# Designing a nanobody against the Holosalinivirus tail terminator

The target is the tail terminator of Holosalinivirus.

Target sequence: MIRPRKALRAELYRVLNEALSVDVVVQRQTESASEELVMIEAPSTPKRGDIKADTGHRIDQTVRIHTRFPKGAADVSRREELASQAIDALDAATIDPTDHRVVHWPREPDEEDPVGYDLDGGDRALDLLLTYRLHTQIKATI

Starting nanobody, numbered sequentially along the chain: QVQLVESGGGLVQPGRSLRLSCAASGYPLSLLYSAWYRQAPGKQRELVASINISGGTDYADSVKGRFTISRDNGKNTVYLQMNSLKPEDTAVYYCNVGKNSYWGQGTQVTVSS

The two are predicted to dock like this:
């Protein structure tokens, strides 16, 4: 049986990588700050004590939209375009992780807009964090 | 699982036009990054044109102004309109969707006097 966080990230990778023109990466810290990409970050589990029933998990899953623009040219439109594409792709897809099901896929993630930062070469990065708060259950065996 | 059926290739004279079609089944193309690639004998496969899920397009320099990629979401089909064909456009053309996840069988385009 595949672990629920691994199965979830594999399914998110499939959907996002198939939908987007930019690179999609899973859980790597990257110095590819010079490239536009979408990162499926390491998921977090709410702190609460785990119920060892093997029937459910709560997962906070962040997708990071990473974009860049020339210094002095504040332009968020590319970041918004990529985020909209990612949200639409995940909303319209059937997210079906191996061995697990997502009880309900939220239409809207929580958004966090961190402070932009400088890149080598005079470009500036803007990121957007899209956090999906999910509940997964083990699929019934036929 | 996405299945792709390509059509529209053939033998044509220089300066003529062809329209390639790639009909998809099993998943909506409105949710997939789509592209056409081509491969001439003895050469590496190269990207010709792409269309993203928002409808934005991109083209190889060698075909800009002559080729147009489009998508009809109602017919679940992506097209490549190839105008002003040249002998160097001779290749097997491949439909690709899902950023290398799914490939058509390839269709031959031959531009020759």
């Amino acid at each position: 049986m595949i672990r629920p966080r691994k199965a979830l990230r594999a399914e998110l990778y499939r959907v996002l990588n198939e939908a987007l023109s930019v690179d999609v990466v899973v859980q790597r810290q990257t110095e590819s700050a010079s490239e536009e990409l979408v990162m499926i970050e390491a998921p977090s589990t709410p702190k609460r004590g785990d119920i060892k029933a093997d029937t459910g998990h709560r997962i906070d899953q962040t997708v990071r939209i990473h974009t860049r623009f020339p210094k002095g040219a504040a332009d968020v439109s590319r970041r918004e375009e990529l985020a909209s594409q990612a949200i639409d792709a995940l909303d319209a897809a059937t997210i079906d992780p191996t061995d697990h099901r997502v009880v309900h896929w939220p239409r809207e993630p929580d958004e966090e807009d961190p402070v932009g930062y400088d890149l080598d070469g005079g470009d500036r990065a803007l990121d957007l964090l899209l956090t999906y708060r999910l509940h997964t259950q083990i699929k019934a065996t036929i | 699982q996405v299945q792709l059926v390509e059509s529209g290739g053939g033998l044509v004279q220089p300066g003529r036009s062809l329209r390639l079609s790639c009909a998809a089944s099993g998943y909506p193309l409105s949710l997939l990054y789509s592209a056409w690639y081509r491969q001439a004998p003895g050469k590496q496969r190269e990207l010709v044109a792409s269309i993203n899920i928002s409808g934005g397009t991109d083209y190889a320099d060698s075909v800009k102004g002559r080729f147009t990629i489009s998508r009809d979401n109602g017919k679940n089909t992506v097209y490549l309109q190839m105008n002003s064909l040249k002998p160097e456009d001779t290749a097997v053309y491949y439909c690709n969707v899902g950023k290398n996840s799914y490939w058509g069988q390839g269709t031959q385009v031959t531009v020759s006097s």

All structures and binding outcomes here are computational predictions, and none has been measured.

## Trial 1: Y27->E and S54->L

The variant with Y27->E in CDR1 and S54->L in CDR2 is predicted to bind far less avidly than the starting design, our first reference. Binder Y27 only grazes target A93, while S54 hydrogen-bonds to target Q85. Leucine cannot make that bond, but the variant has no reliable pose, and either mutation could be responsible.

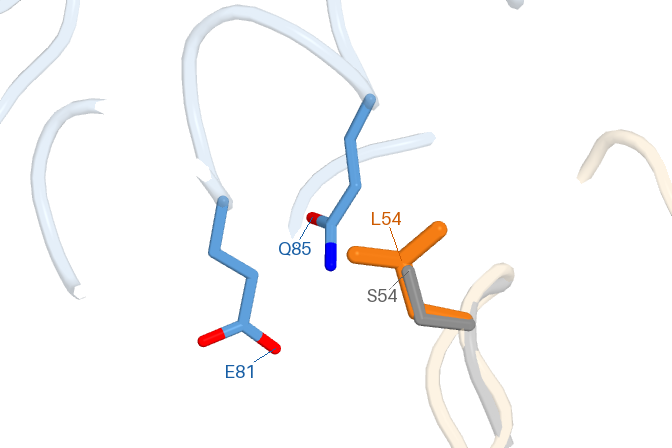
S54->L on the reference pose near target E81 and Q85, with the old side chain gray, the new one orange and target residues blue. These views use one predicted model apiece and draw its polar contacts as dashes; the text follows the consensus of the predictions, so the two can differ.

## Trial 2: I53->P

With I53->P in CDR2, predicted binding is far weaker than for the reference. Binder I53 rests against target A19 and Q85, bridging two helices. Proline is shorter and restricts the backbone, which may explain why no convincing complex emerges.

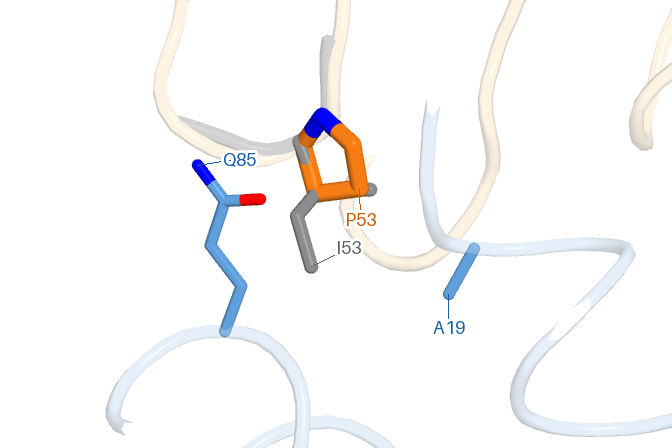
I53->P on the reference pose, beside target A19 and Q85.

## Trial 3: P28->A and L32->Y

The CDR1 mutations P28->A and L32->Y are expected to leave the nanobody much less able to bind. Binder P28 has no lasting target contact, whereas L32 lies against target E18. The variant cannot be placed reliably; either a loosened loop or the bulkier ring could be the cause.

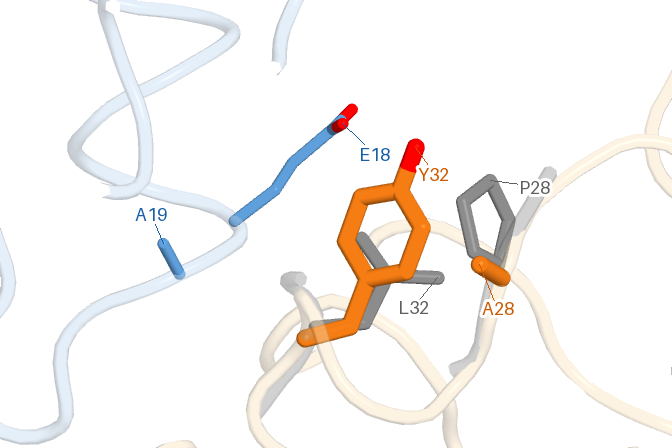
P28->A and L32->Y on the reference pose, with target E18 and A19.

## Trial 4: P28->S and L32->Y

The variant with P28->S and L32->Y is predicted to bind far less avidly than the reference. Polar serine at binder position 28 gives no dependable pose either. Both this trial and the previous one remove the proline and alter the leucine touching target E18, so the two effects remain entangled.

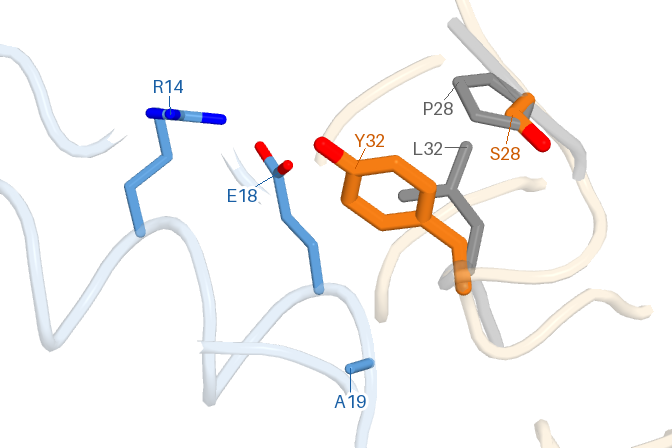
P28->S and L32->Y on the reference pose, with target R14, E18 and A19.

## Trial 5: Y33->R and G98->K

With Y33->R in CDR1 and G98->K in CDR3, modelled binding is far weaker. Binder Y33 shares a backbone-to-backbone hydrogen bond with target E18 and leans on target L20 and S21. Binder G98 just brushes target N17 and E18. Two long, positive side chains may be hard to fit here, though the variant's pose is too uncertain to tell.

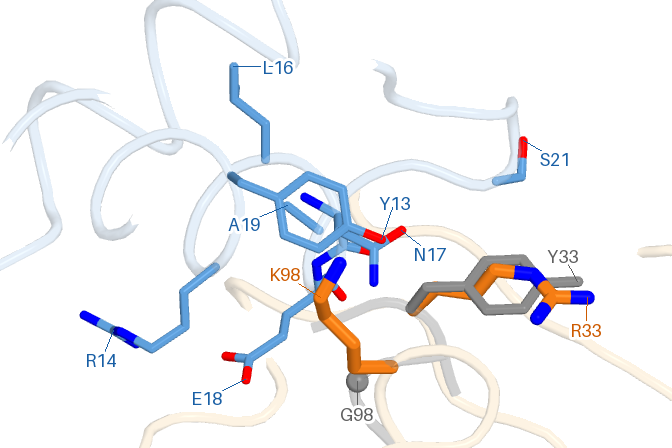
Y33->R and G98->K on the reference pose, near target N17, E18 and S21.

## Trial 6: L32->K

L32->K in CDR1 is expected to leave the nanobody much less able to bind. Lysine might seem a natural partner for acidic target E18, yet no credible pose replaces the leucine contact. Perhaps this position needs nonpolar packing against the glutamate's carbon chain more than an opposite charge.

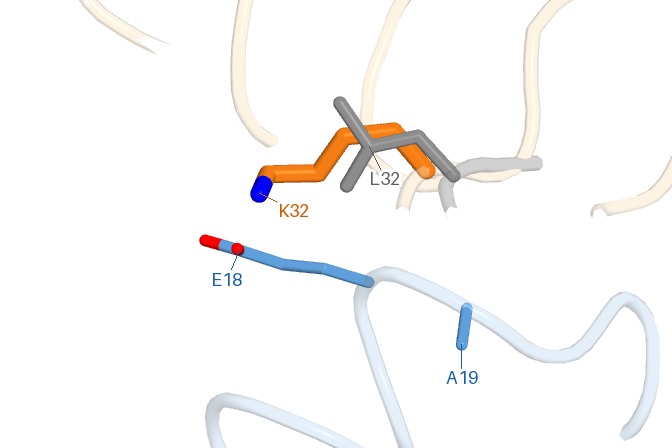
L32->K beside target E18 and A19.

## Trial 7: Y27->D and G98->H

The variant with Y27->D in CDR1 and G98->H in CDR3 is predicted to bind far less avidly than the reference, still the starting design. Both original residues touch the target only lightly, so lost contacts hardly explain why the pose becomes uncertain. Histidine may need room that glycine does not, but neither mutation is tested alone.

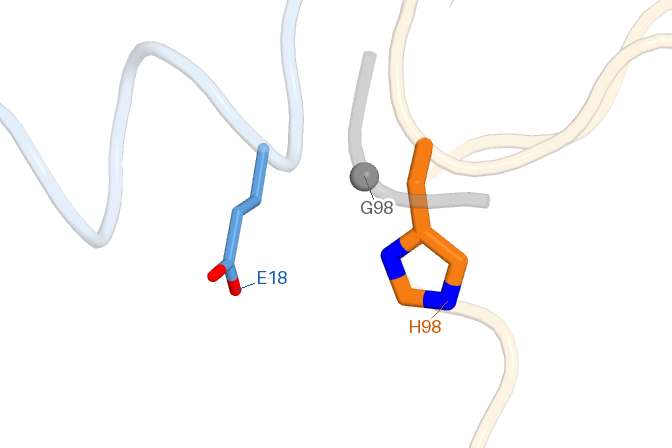
G98->H beside target E18.

## Trial 8: S54->H

With S54->H in CDR2, predicted binding is stronger, and this variant becomes the reference. Serine hydrogen-bonds to target Q85; histidine instead bonds to target E81 and D88 while resting against S84 and Q85. Binder N52 also gains contact with target Q85. With two ring nitrogens, histidine appears well suited to bridging acidic residues two helical turns apart.

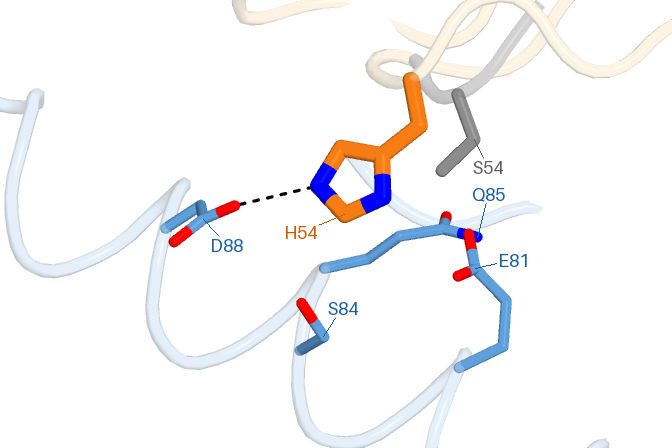
S54->H with target E81, S84, Q85 and D88.

## Trial 9: L31->I and Y33->L

The CDR1 mutations L31->I and Y33->L are expected to leave the nanobody better able to bind, and both join H54 in the new reference. Binder I31 covers target A92 and A93, as leucine does. Binder L33 keeps the backbone bond to target E18 and the contact with S21, but gives up L20. Binder Y102 also loses its hydrogen bond to target E18. These contacts do not explain the gain, which may reflect a better overall fit.

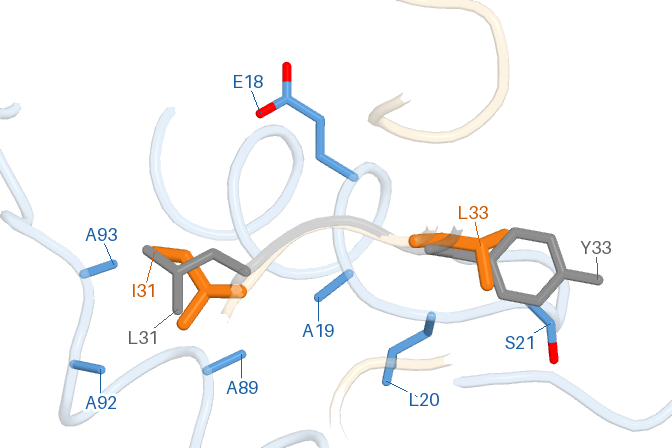
L31->I and Y33->L with target E18, L20, S21, A92 and A93.

## Trial 10: I31->S

The I31->S variant is predicted to bind far less avidly than the new reference. In CDR1, isoleucine meets target A92 and A93, a nonpolar patch where a helix ends. Small, polar serine probably cannot cover it, and the nanobody finds no well-defined position.

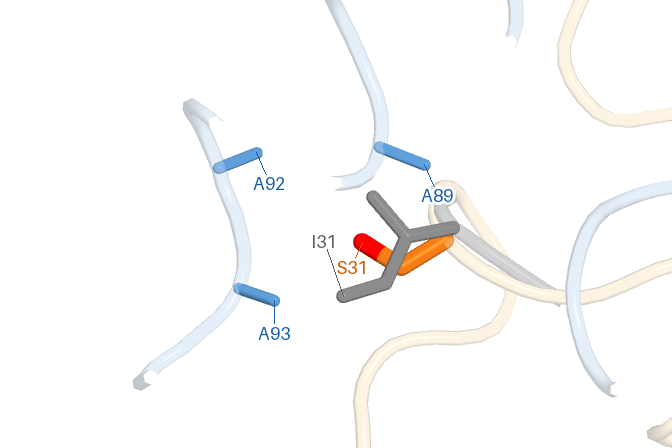
I31->S on the reference pose, with target A89, A92 and A93.

## Trial 11: L32->Y

With L32->Y alone, computed binding is far weaker. Leucine's contact with target E18 gives way to an uncertain pose, perhaps because the aromatic ring fits poorly. Tyrosine is enough to do harm in this background, suggesting it contributes in trials 3 and 4, although that does not clear the mutations of binder P28.

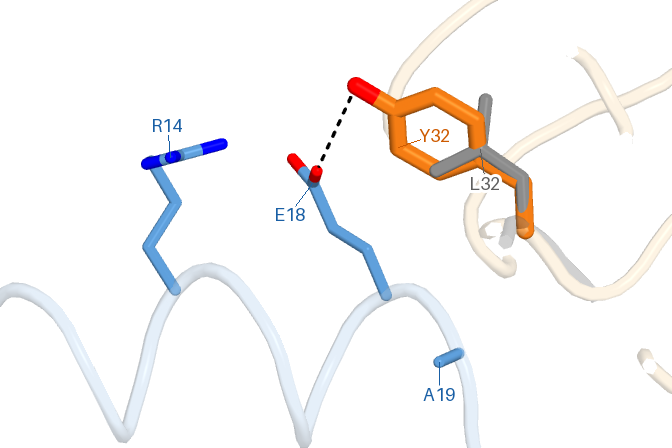
L32->Y with target R14, E18 and A19.

## Trial 12: K99->T and S101->H

The CDR3 mutations K99->T and S101->H are expected to leave the nanobody much less able to bind. Binder K99 hydrogen-bonds to target N17 and the backbone of target L20 and V22, while binder S101 bonds to target E18. The variant has no trustworthy pose. Threonine is probably too short to replace lysine's network, but the larger histidine may also interfere.

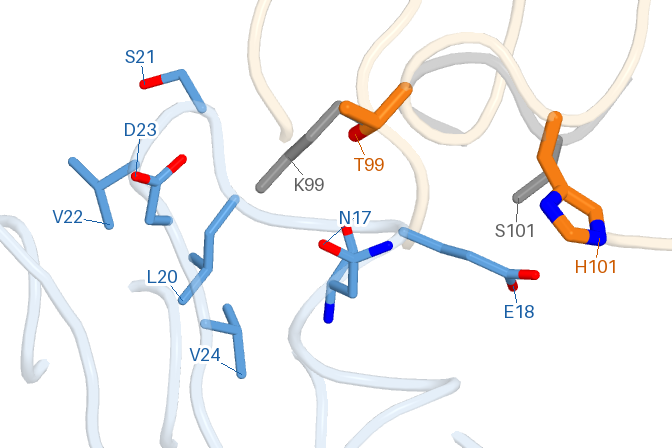
K99->T and S101->H on the reference pose, with target N17, E18, L20 and V22.

## Trial 13: H54->Y

The H54->Y variant is predicted to bind far less avidly than the reference. The nanobody adopts a different pose, with this CDR2 residue leaving target E81 and D88 to lie against target A10, Y13 and V26. Tyrosine is longer and has a single hydroxyl, so it presumably cannot reproduce histidine's bridging geometry.

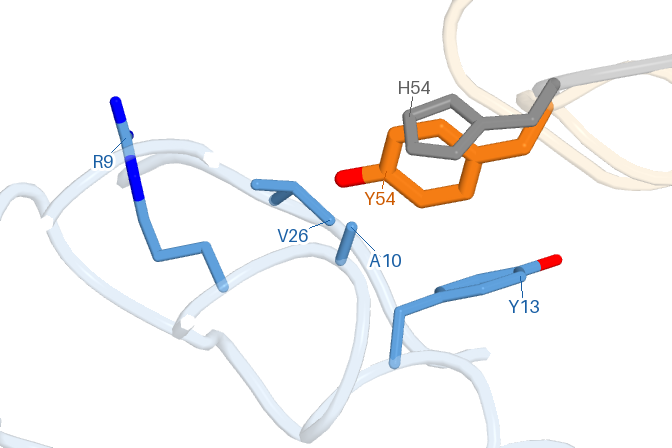
H54->Y with the old binder laid onto the new pose, near target R9, A10, Y13 and V26.

## Trial 14: L32->K

With L32->K in the current reference, predicted binding is far weaker, as in trial 6. Replacing the leucine that touches target E18 again leaves no clear pose. Both neighbouring CDR1 residues now differ, so the preference seems to belong to position 32 itself.

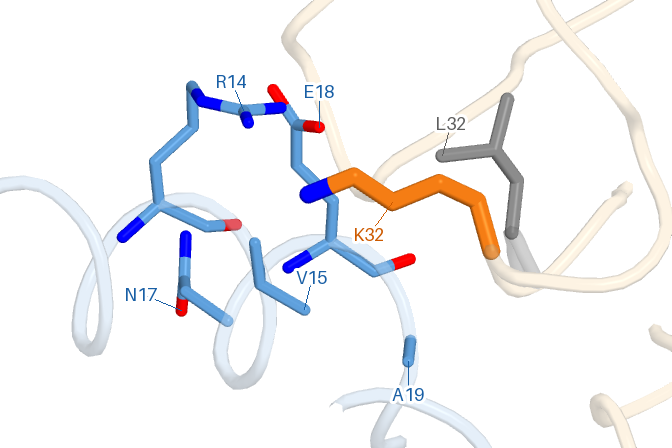
L32->K on the reference pose, near target R14, N17 and E18.

## Trial 15: L33->Y

The CDR1 reversion L33->Y is expected to leave the nanobody much less able to bind. Binder L33 contacts target E18 and S21, whereas the variant cannot be docked with confidence. Tyrosine is accommodated in earlier designs carrying L31, so positions 31 and 33 appear coupled: alongside I31, leucine matters greatly. The contacts do not reveal why.

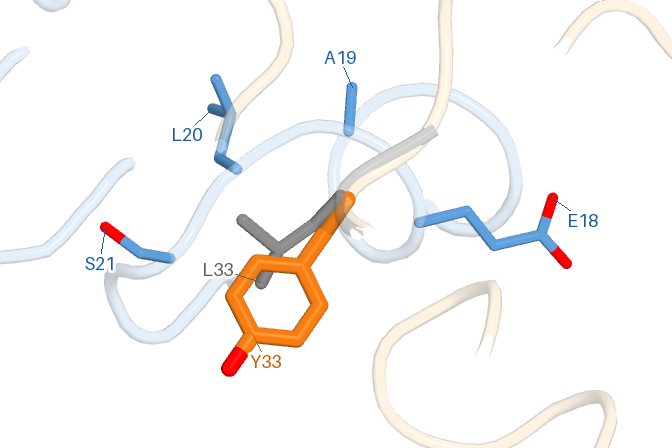
L33->Y on the reference pose, with target E18, L20 and S21.

## Trial 16: I31->V and H54->S

The variant with I31->V in CDR1 and H54->S in CDR2 is predicted to bind less avidly than the reference. Valine touches target A89 and A92 instead of A92 and A93. Serine trades the bonds to target E81 and D88 for one to Q85, and binder N52 loses its contact with that glutamine. Undoing trial 8 plausibly accounts for the decline, though the smaller valine may contribute.

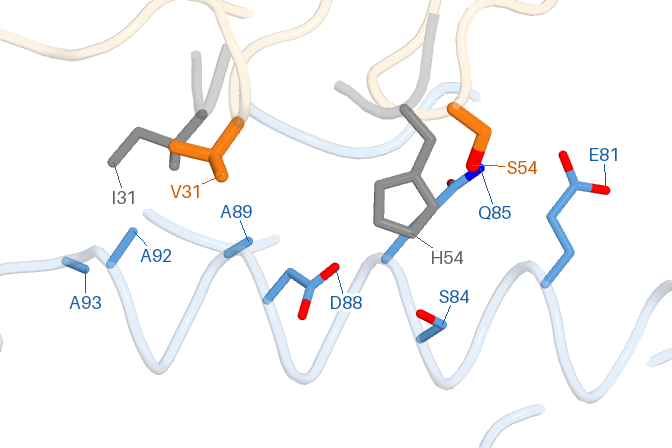
I31->V and H54->S with target E81, Q85, D88, A89, A92 and A93.

## Trial 17: I31->W

With I31->W in CDR1, modelled binding is far weaker. Isoleucine sits against target A92 and A93, while tryptophan yields no settled pose. Taken with the serine result, this suggests that the patch needs a side chain both nonpolar and modest in size.

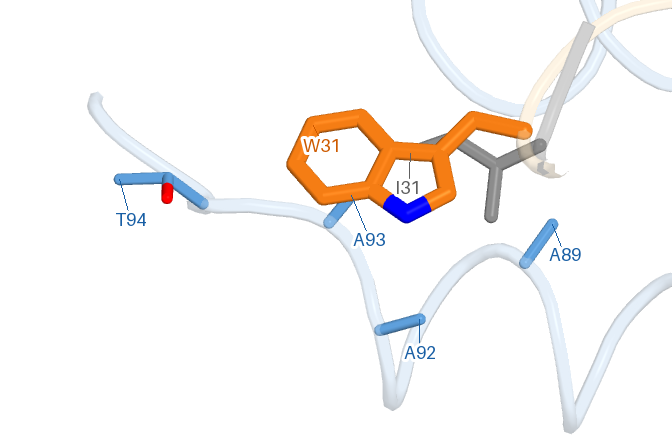
I31->W on the reference pose, with target A89, A92, A93 and T94.

## Trial 18: L33->Q

L33->Q in CDR1 is expected to leave the nanobody much less able to bind. Glutamine could in principle keep the backbone bond to target E18, yet no reliable complex is found. The side chain therefore seems to matter too, with compact, nonpolar leucine fitting better against target S21 in this background.

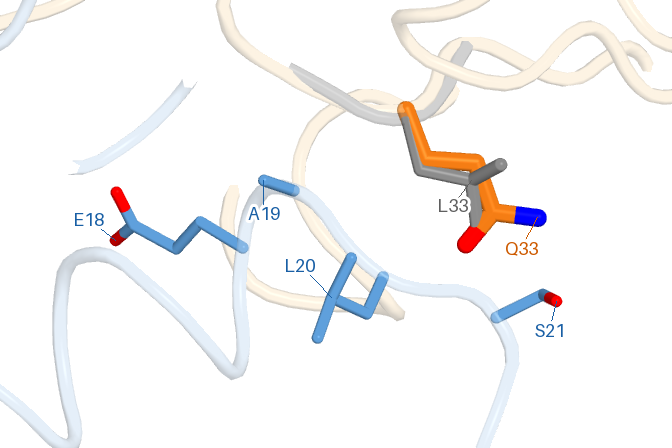
L33->Q on the reference pose, with target E18, L20 and S21.

## The best design and what the target wants

The best design comes from trial 9. It carries L31->I, Y33->L and S54->H, has a confidently modelled interface, and is predicted to bind far better than the start.

Final sequence: QVQLVESGGGLVQPGRSLRLSCAASGYPLSILLSAWYRQAPGKQRELVASINIHGGTDYADSVKGRFTISRDNGKNTVYLQMNSLKPEDTAVYYCNVGKNSYWGQGTQVTVSS

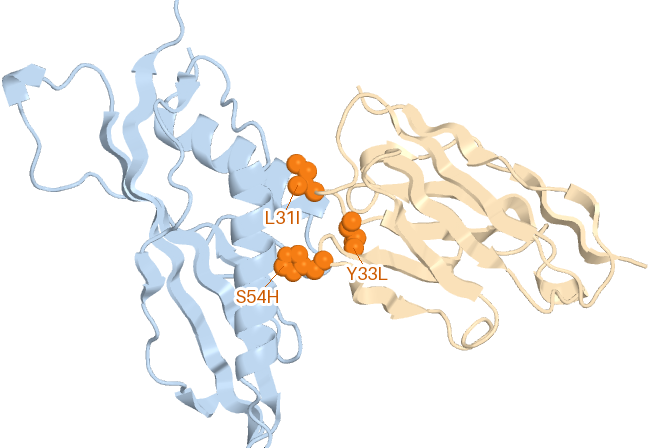
The whole final complex, with the target pale blue, the binder pale orange and side chains that differ from the start as orange spheres.

In CDR1, the predictions favor medium-sized aliphatic side chains: I31 on target A92 and A93, L32 on target E18, and L33 on target S21, with its backbone bonded to E18. Binder Y27 adds a hydrogen bond to target R14 in the final model.

In CDR2, they favor histidine at 54 to bridge target E81 and D88, beside a nonpolar I53 on target A19, Q85 and A89. In CDR3, they favor keeping the long K99, which reaches target N17 and the backbone of the following loop, together with the small, polar S101 on target E18.

They argue against serine or tryptophan at binder position 31, lysine or tyrosine at 32, glutamine at 33, tyrosine at 33 alongside I31, proline at 53 and tyrosine at 54. Acidic residues at 27, replacements for P28 and large residues at 98 also merit caution, though they appear only in paired mutations.